# Side-chain swaps in a minibinder against an Acinetobacter TusA family sulfurtransferase

The starting design is an 84-residue helical minibinder that rests its second and fourth helices against the target, a sulfurtransferase TusA family protein from Acinetobacter.

Target sequence: MIHPHHIVDARQQPCPMPILMLKRALKSLAKGQIILVQSTDPHSQQDLTHFCQVQGLTIHHSEVQHDEFYYYIES

Starting design: SVQAMLDTLEHEVDTGSAPIFTVLRPIMPIITEIDALPDKRLARRHRRRALRLAQKHRRKAAAMGTPEARRGVKVADNLIDDLQ

This is the structural model for those sequences.
């Protein structure tokens, strides 16, 4: 059971907004905190995976529920 | 390469072949690569180009005035704020 320290609600926001909002949130968080990113744009999976890979961030868990995408990312 | 990605983005901004609010979708992957470049002088130059492209797209979207174009303006404004 993963309890996020911060939630980035990017539902109903088109790409690239989910990635930008995550980037903004990361500026204020301590290392090792869990961020939940919520998105409804399916491009968010490719773009968030790429962002996390380049930045050295871990996506601990991801899931899809009712056409909503959820990503649990460690800062 | 970052140059090739920016060339492709510029083509999409100029032609507008994609839906207006999705034209800038690839810009965050590009910025991610720019910010990872070890040559910080080159990264700054590429970042300025990305900014100019977002501004160009914003101007084109603002001129259209449709509801979809207004979504594109909003996306562009957020990106411009981050790039400055």
């Amino acid at each position: 059971m993963i309890h996020p320290h911060h939630i980035v609600d990017a539902r109903q926001q088109p790409c690239p907004m989910p990635i930008l909002m995550l980037k903004r949130a990361l500026k204020s968080l301590a290392k090792g905190q869990i961020i939940l990113v919520q998105s409804t744009d399916p491009h968010s999976q490719q773009d968030l995976t790429h962002f996390c890979q380049v930045q050295g961030l871990t996506i601990h868990h991801s899931e899809v529920q009712h056409d909503e995408f959820y990503y649990y990312i460690e800062s | 390469s970052v140059q090739a990605m920016l060339d492709t983005l510029e083509h999409e901004v100029d032609t507008g072949s994609a839906p207006i609010f999705t034209v800038l979708r690839p810009i965050m992957p590009i910025i991610t690569e720019i910010d990872a470049l070890p040559d910080k002088r080159l990264a700054r130059r590429h970042r300025r180009r990305a900014l100019r492209l977002a501004q160009k797209h914003r101007r084109k979207a603002a001129a259209m005035g449709t509801p979809e174009a207004r979504r594109g303006v909003k996306v562009a404004d957020n990106l411009i704020d981050d790039l400055q």

On binder helix 2, F21 lies against target P14, R25 forms a salt bridge with target D47, M28 covers target P16, I19 and L20, and T32 meets target H50, F51 and V54. On helix 4, V75 and L79 also touch target P16. Binder D35, D81 and D82 pair with the target's basic K23 and R24.

All structures and changes in binding described here are computed predictions, with nothing measured at the bench. Each mutant is built on and compared with the template, the best design up to that point. Swaps always refer to binder residues.

## E10Q

E10Q leaves the modelled interface about the same. Neither glutamate nor glutamine at this helix 1 position keeps contact with the target, so the lost charge has no partner to affect. The template stays.

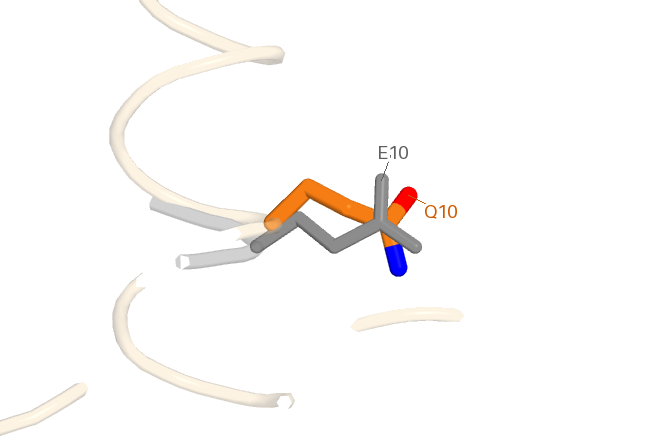
E10Q, with the old side chain in gray and the new in orange; target residues, blue in these close-ups, are too distant to appear here. Throughout, dashed lines are the polar contacts of just the one model drawn; only those that persist from model to model count as bonds in the text.

## L79F

The L79F mutant comes out far behind in the prediction. Leucine on helix 4 touches target P16, while phenylalanine reaches both P16 and L20. Binder M28 also gains target F51, and N78 gains target L20. These added contacts do not explain the loss, though a rigid aromatic ring may fit this spot poorly. L79 is kept.

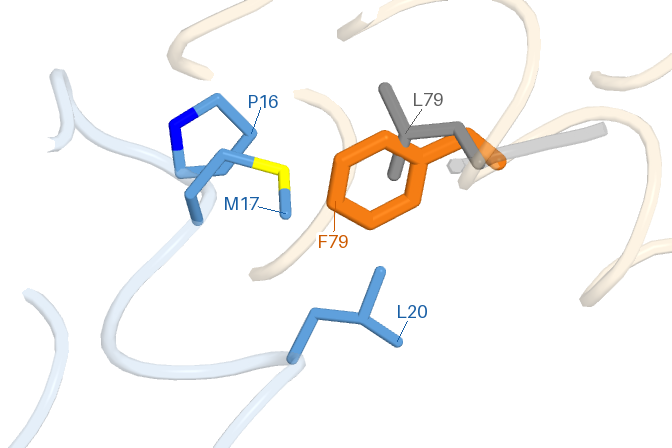
L79F beside target P16, M17 and L20.

## L24Y, T32E and L79Q

With L24Y, T32E and L79Q, the modelled interface deteriorates sharply, and the binder can no longer be placed reliably. In the template, L24 grazes target P16, L79 rests on it, and T32 meets target H50, F51 and V54. Bringing bulk, charge and polarity to these largely nonpolar surfaces could all be costly, but no swap can be singled out. None is kept.

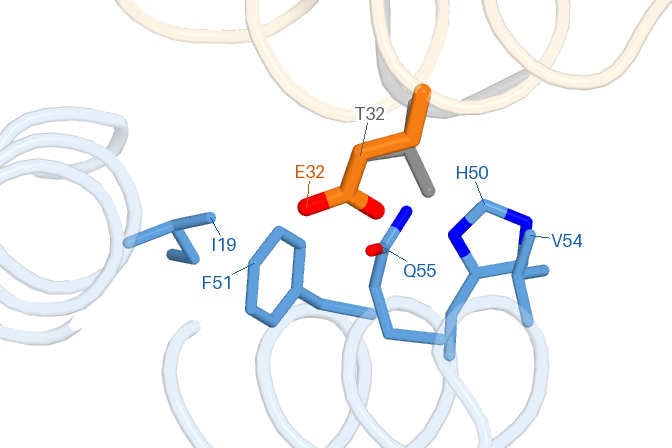
T32E, laid onto the template's pose, with target I19, H50, F51, V54 and Q55.

## V75L

V75L falls plainly behind in the prediction. Both side chains touch target P16 and M17 from helix 4, and binder P29 gains a contact with target I19. The contacts offer no clear cause, but compact valine may suit the space better than the longer leucine. The template keeps V75.

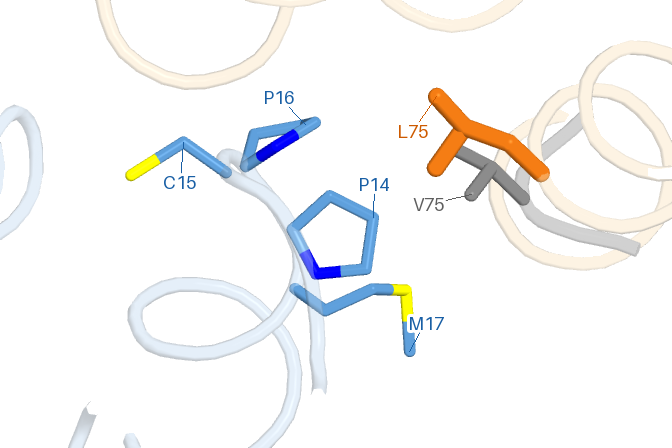
V75L next to target P14, C15, P16 and M17.

## V23T, P26F and N78Q

The modelled interface improves greatly with V23T, P26F and N78Q. Binder positions 23 and 26, on helix 2, have no lasting target contact before or after. Q78 keeps asparagine's contact with target M17 and a hydrogen bond to target R24, but loses the backbone hydrogen bond to that arginine. Binder D82 now also leans against target K23.

These small differences hardly explain the gain. Proline lacks the amide hydrogen used in helical hydrogen bonding, so replacing P26 may steady helix 2, though its share cannot be separated out. This mutant becomes the template, with all three swaps.

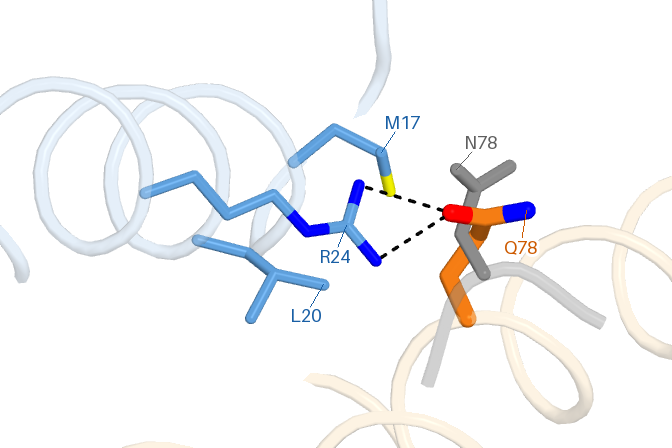
N78Q with target M17, L20 and R24.

## F21L, T32N and L79V

Combining F21L, T32N and L79V puts the mutant far behind in the prediction. L21 still reaches target P14, but N32 loses target H50 while holding F51 and V54, and binder E33 no longer lies against H50. The shorter V79 only brushes target P16 and L20. Looser packing on both helices is a plausible cause, and the swaps are dropped together.

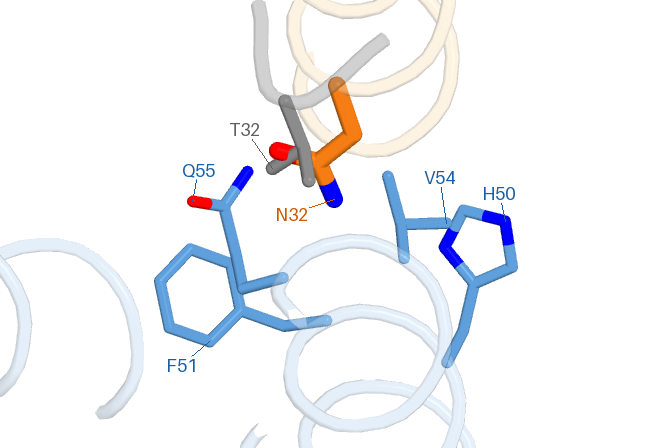
T32N facing target H50, F51, V54 and Q55.

## D35Y

D35Y makes the modelled interface deteriorate plainly. Aspartate on helix 2 forms a salt bridge with target K23, whereas tyrosine finds no lasting partner. Binder D82 also stops leaning on that lysine. Binder R47 is no longer near K23, but any relief of repulsion seems too small to replace the charge pair. D35 stays.

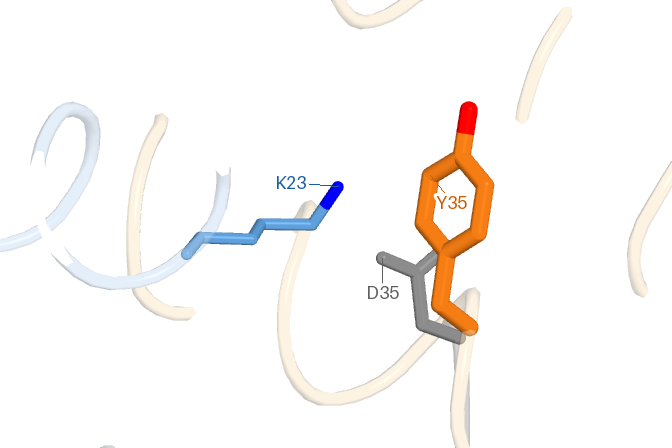
D35Y near target K23.

## H11R

The prediction is essentially level for H11R. Histidine and arginine both stay clear of the target on helix 1, so the added positive charge apparently has nothing to act on. The swap is not carried forward.

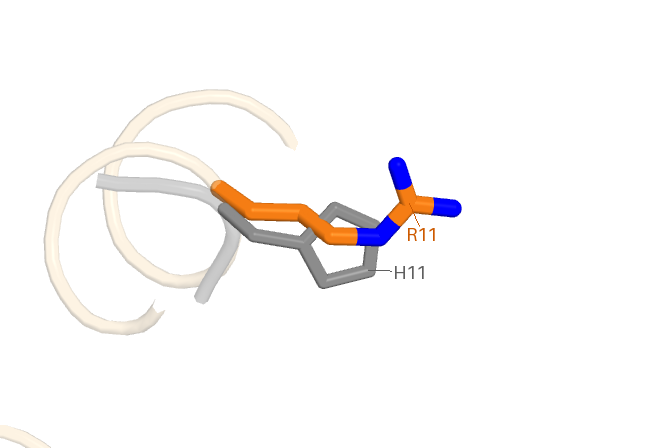
H11R, with no target residue near enough to be drawn.

## D35K, V75L and D82W

D35K, V75L and D82W come out far behind, with no dependable predicted binding position. Both aspartates pair with target K23 in the template. The mutant removes these partners and puts a positive charge in place of one, which probably disfavors the approach to that lysine. V75L already costs something alone, so the charges need not account for everything. The template is unchanged.

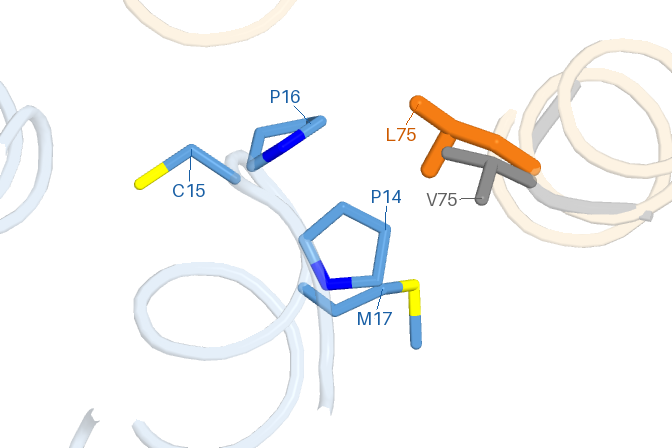
V75L, laid onto the template's pose, with target P14, C15, P16 and M17.

## L24I, R25N and A36P

A large deterioration of the modelled interface follows L24I, R25N and A36P, all on helix 2. I24 sits more firmly on target P16, and P36 on target V54, than their predecessors do. N25, short and neutral, keeps target C15 but loses H43 and the salt bridge to D47. That loss may matter, and so may the new proline in the helix. All three swaps are discarded.

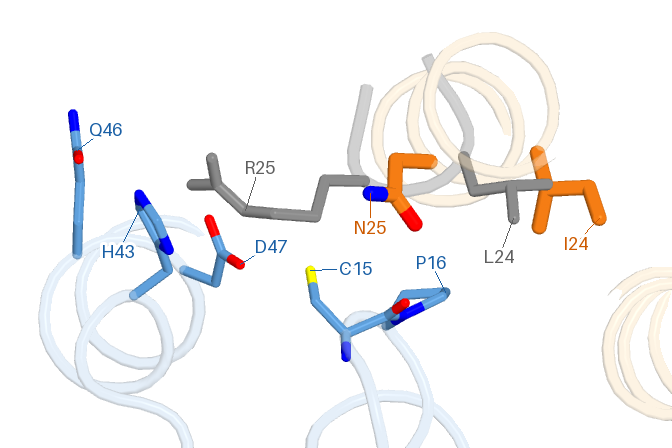
R25N and L24I with target C15, P16, H43, Q46 and D47.

## M28Q, T32E and V75Y

The mutant carrying M28Q, T32E and V75Y lands far behind in the prediction, without a trustworthy placement on the target. Polar glutamine replaces the methionine over target P16, I19 and L20, glutamate replaces the threonine by target F51 and V54, and a large ring replaces the valine by target P16 and M17. Each could disturb nonpolar packing. T32E now appears in two unplaced mutants, though never alone. Nothing is retained.

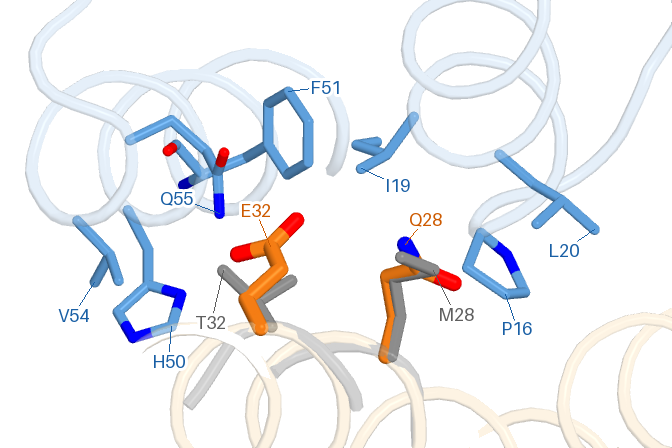
T32E and M28Q, laid onto the template's pose, with target P16, I19, L20, H50, F51, V54 and Q55.

## P29A

With P29A, the modelled interface plainly improves. Proline in the template only skims target H50, and alanine does the same. The gains appear nearby: binder L24 and R25 settle against target P16, and T32 adds a backbone hydrogen bond with target Q55. Alanine favors helices, so it likely lets helix 2 seat its other residues better. P29A joins the template.

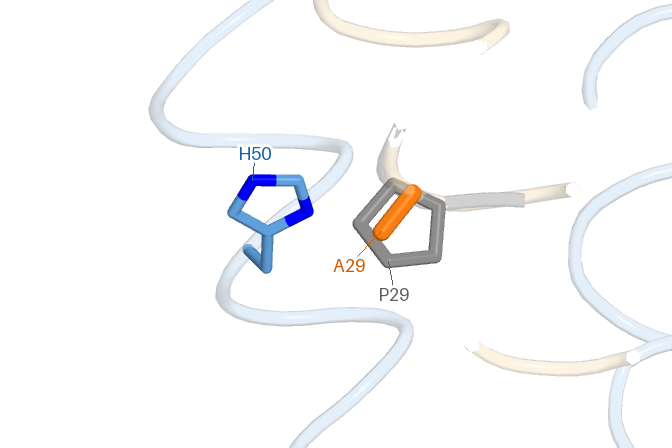
P29A beside target H50.

## M28V

M28V finishes about even with the template in the prediction. Valine holds target P16 and I19 but falls short of L20. Binder L79 shifts from target P16 to L20, T32 leans on target Q55, and D82 gives up packing against target L20 and K23 while gaining a salt bridge to R24. The neighbors seem to compensate for the smaller nonpolar side chain. M28 remains.

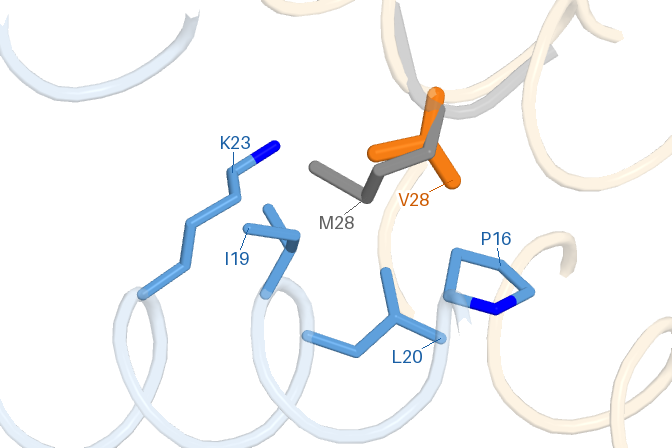
M28V with target P16, I19, L20 and K23.

## R25K, M28L and Q78E

R25K, M28L and Q78E together make the modelled interface deteriorate heavily. K25 keeps target C15 and P16 but loses H43 and the D47 salt bridge, despite its positive charge. L28 loses target L20, while E78 gains a salt bridge to target R24.

M28V gives up L20 without harm, so suspicion falls more on R25K, whose losses match those of R25N. Arginine's longer reach and broad guanidinium group may be needed here, although neither swap is tested alone. The template stands.

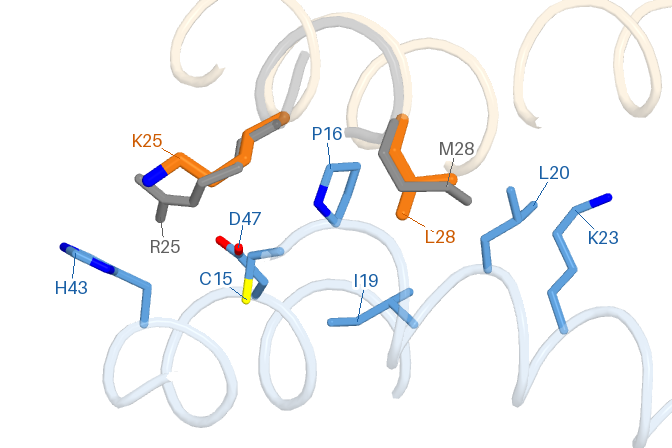
R25K and M28L with target C15, P16, I19, L20, K23, H43 and D47.

## E10R, E33R and Q78N

The modelled interface holds steady under E10R, E33R and Q78N. R10 remains away from the target. R33 keeps the hydrogen bond to target H50 and the contact with V54 despite its reversed charge, though it no longer lies against H50. N78 keeps target M17 and a hydrogen bond to R24, and adds L20. Either amide seems workable at position 78, hinting that N78Q is not the main source of the earlier gain. These swaps are not adopted.

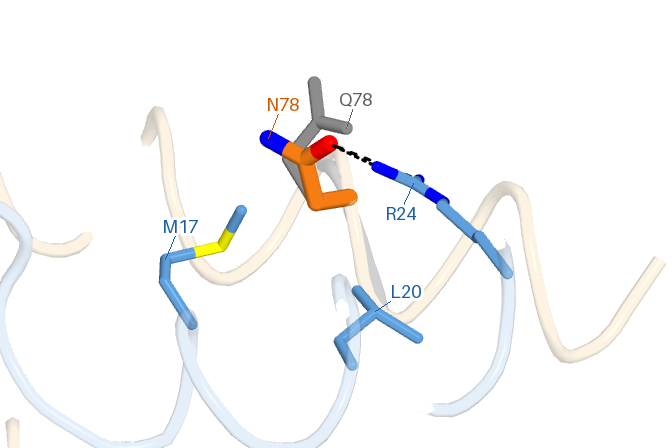
Q78N with target M17, L20 and R24.

## A36V

A36V comes out neither ahead nor behind in the prediction. Alanine on helix 2 makes glancing contact with target V54 and Q55, and valine rests against both. Extra packing at this edge of the site seems to add little, so A36 stays.

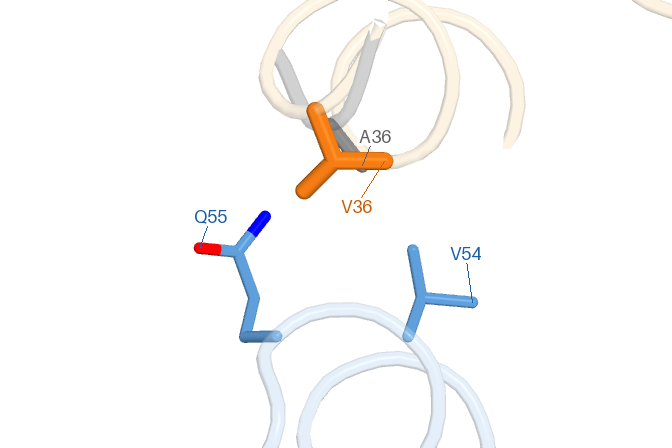
A36V next to target V54 and Q55.

## R47I

Little changes in the modelled interface with R47I. The arginine on binder helix 3 lies near target K23, also positive, while isoleucine makes no lasting contact. Any repulsion is probably weak, perhaps offset by the nearby binder aspartates. The template keeps R47.

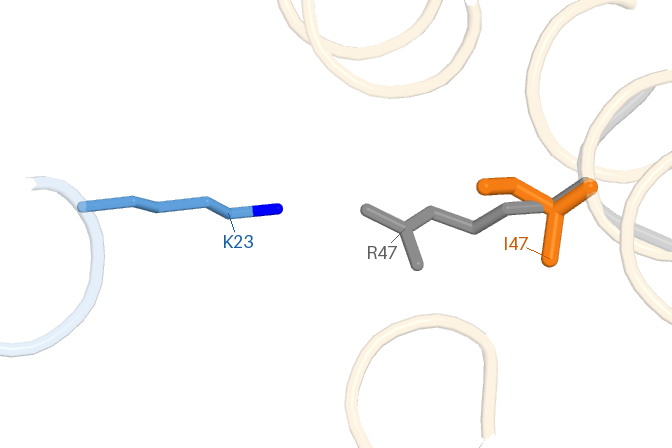
R47I near target K23.

## A29R, D35E and T66D

A29R, D35E and T66D roughly match the template in the prediction. R29 lies against target H50, and loop position 66 remains out of contact. E35 preserves the salt bridge to target K23 and also packs along it, while binder D82 loses that packing and R47 is no longer close to the lysine. Set beside D35Y, this suggests that negative charge matters more than length at position 35. The template is retained.

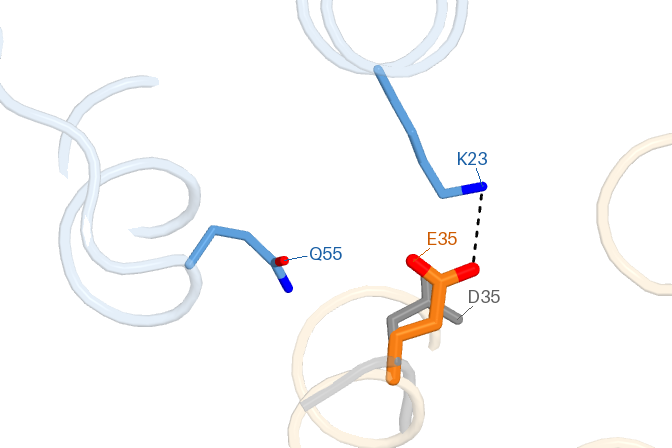
D35E with target K23 and Q55.

## The resulting design

The best design overall carries V23T, P26F, N78Q and P29A. It comes out far ahead of the start in the prediction, and its interface is modelled with confidence.

Final sequence: SVQAMLDTLEHEVDTGSAPIFTTLRFIMAIITEIDALPDKRLARRHRRRALRLAQKHRRKAAAMGTPEARRGVKVADQLIDDLQ

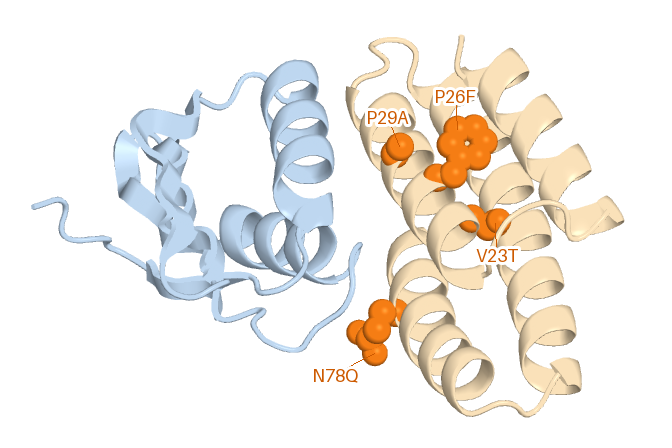
The whole final complex, with the target in pale blue, the binder in pale orange and the side chains that differ from the start as orange spheres.

## What this target wants from a binder

The predictions favor well-fitted nonpolar side chains over target P14, P16, M17, I19 and L20, supplied by binder F21, L24, M28, V75 and L79. Position 28 accepts methionine or valine. Valine is preferred to leucine at 75, and leucine to phenylalanine at 79, so extra bulk on helix 4 is best avoided. Small, uncharged T32 appears to suit target H50, F51 and V54, though its replacements come only alongside other swaps.

Around this core, the predictions favor an acidic residue at binder position 35 facing target K23, with D82 as another partner. Arginine at 25 appears best for reaching target H43 and D47, and either amide at 78 can hydrogen-bond to target R24. Mutants that lose the salt bridge at 25 or 35 all fall behind.

The models also favor keeping proline out of the binding stretch of helix 2. Both gains involve removing one, although only P29A isolates the effect. Swaps on helix 1, added packing at position 36 and removal of the charge at binder position 47 bring no predicted benefit.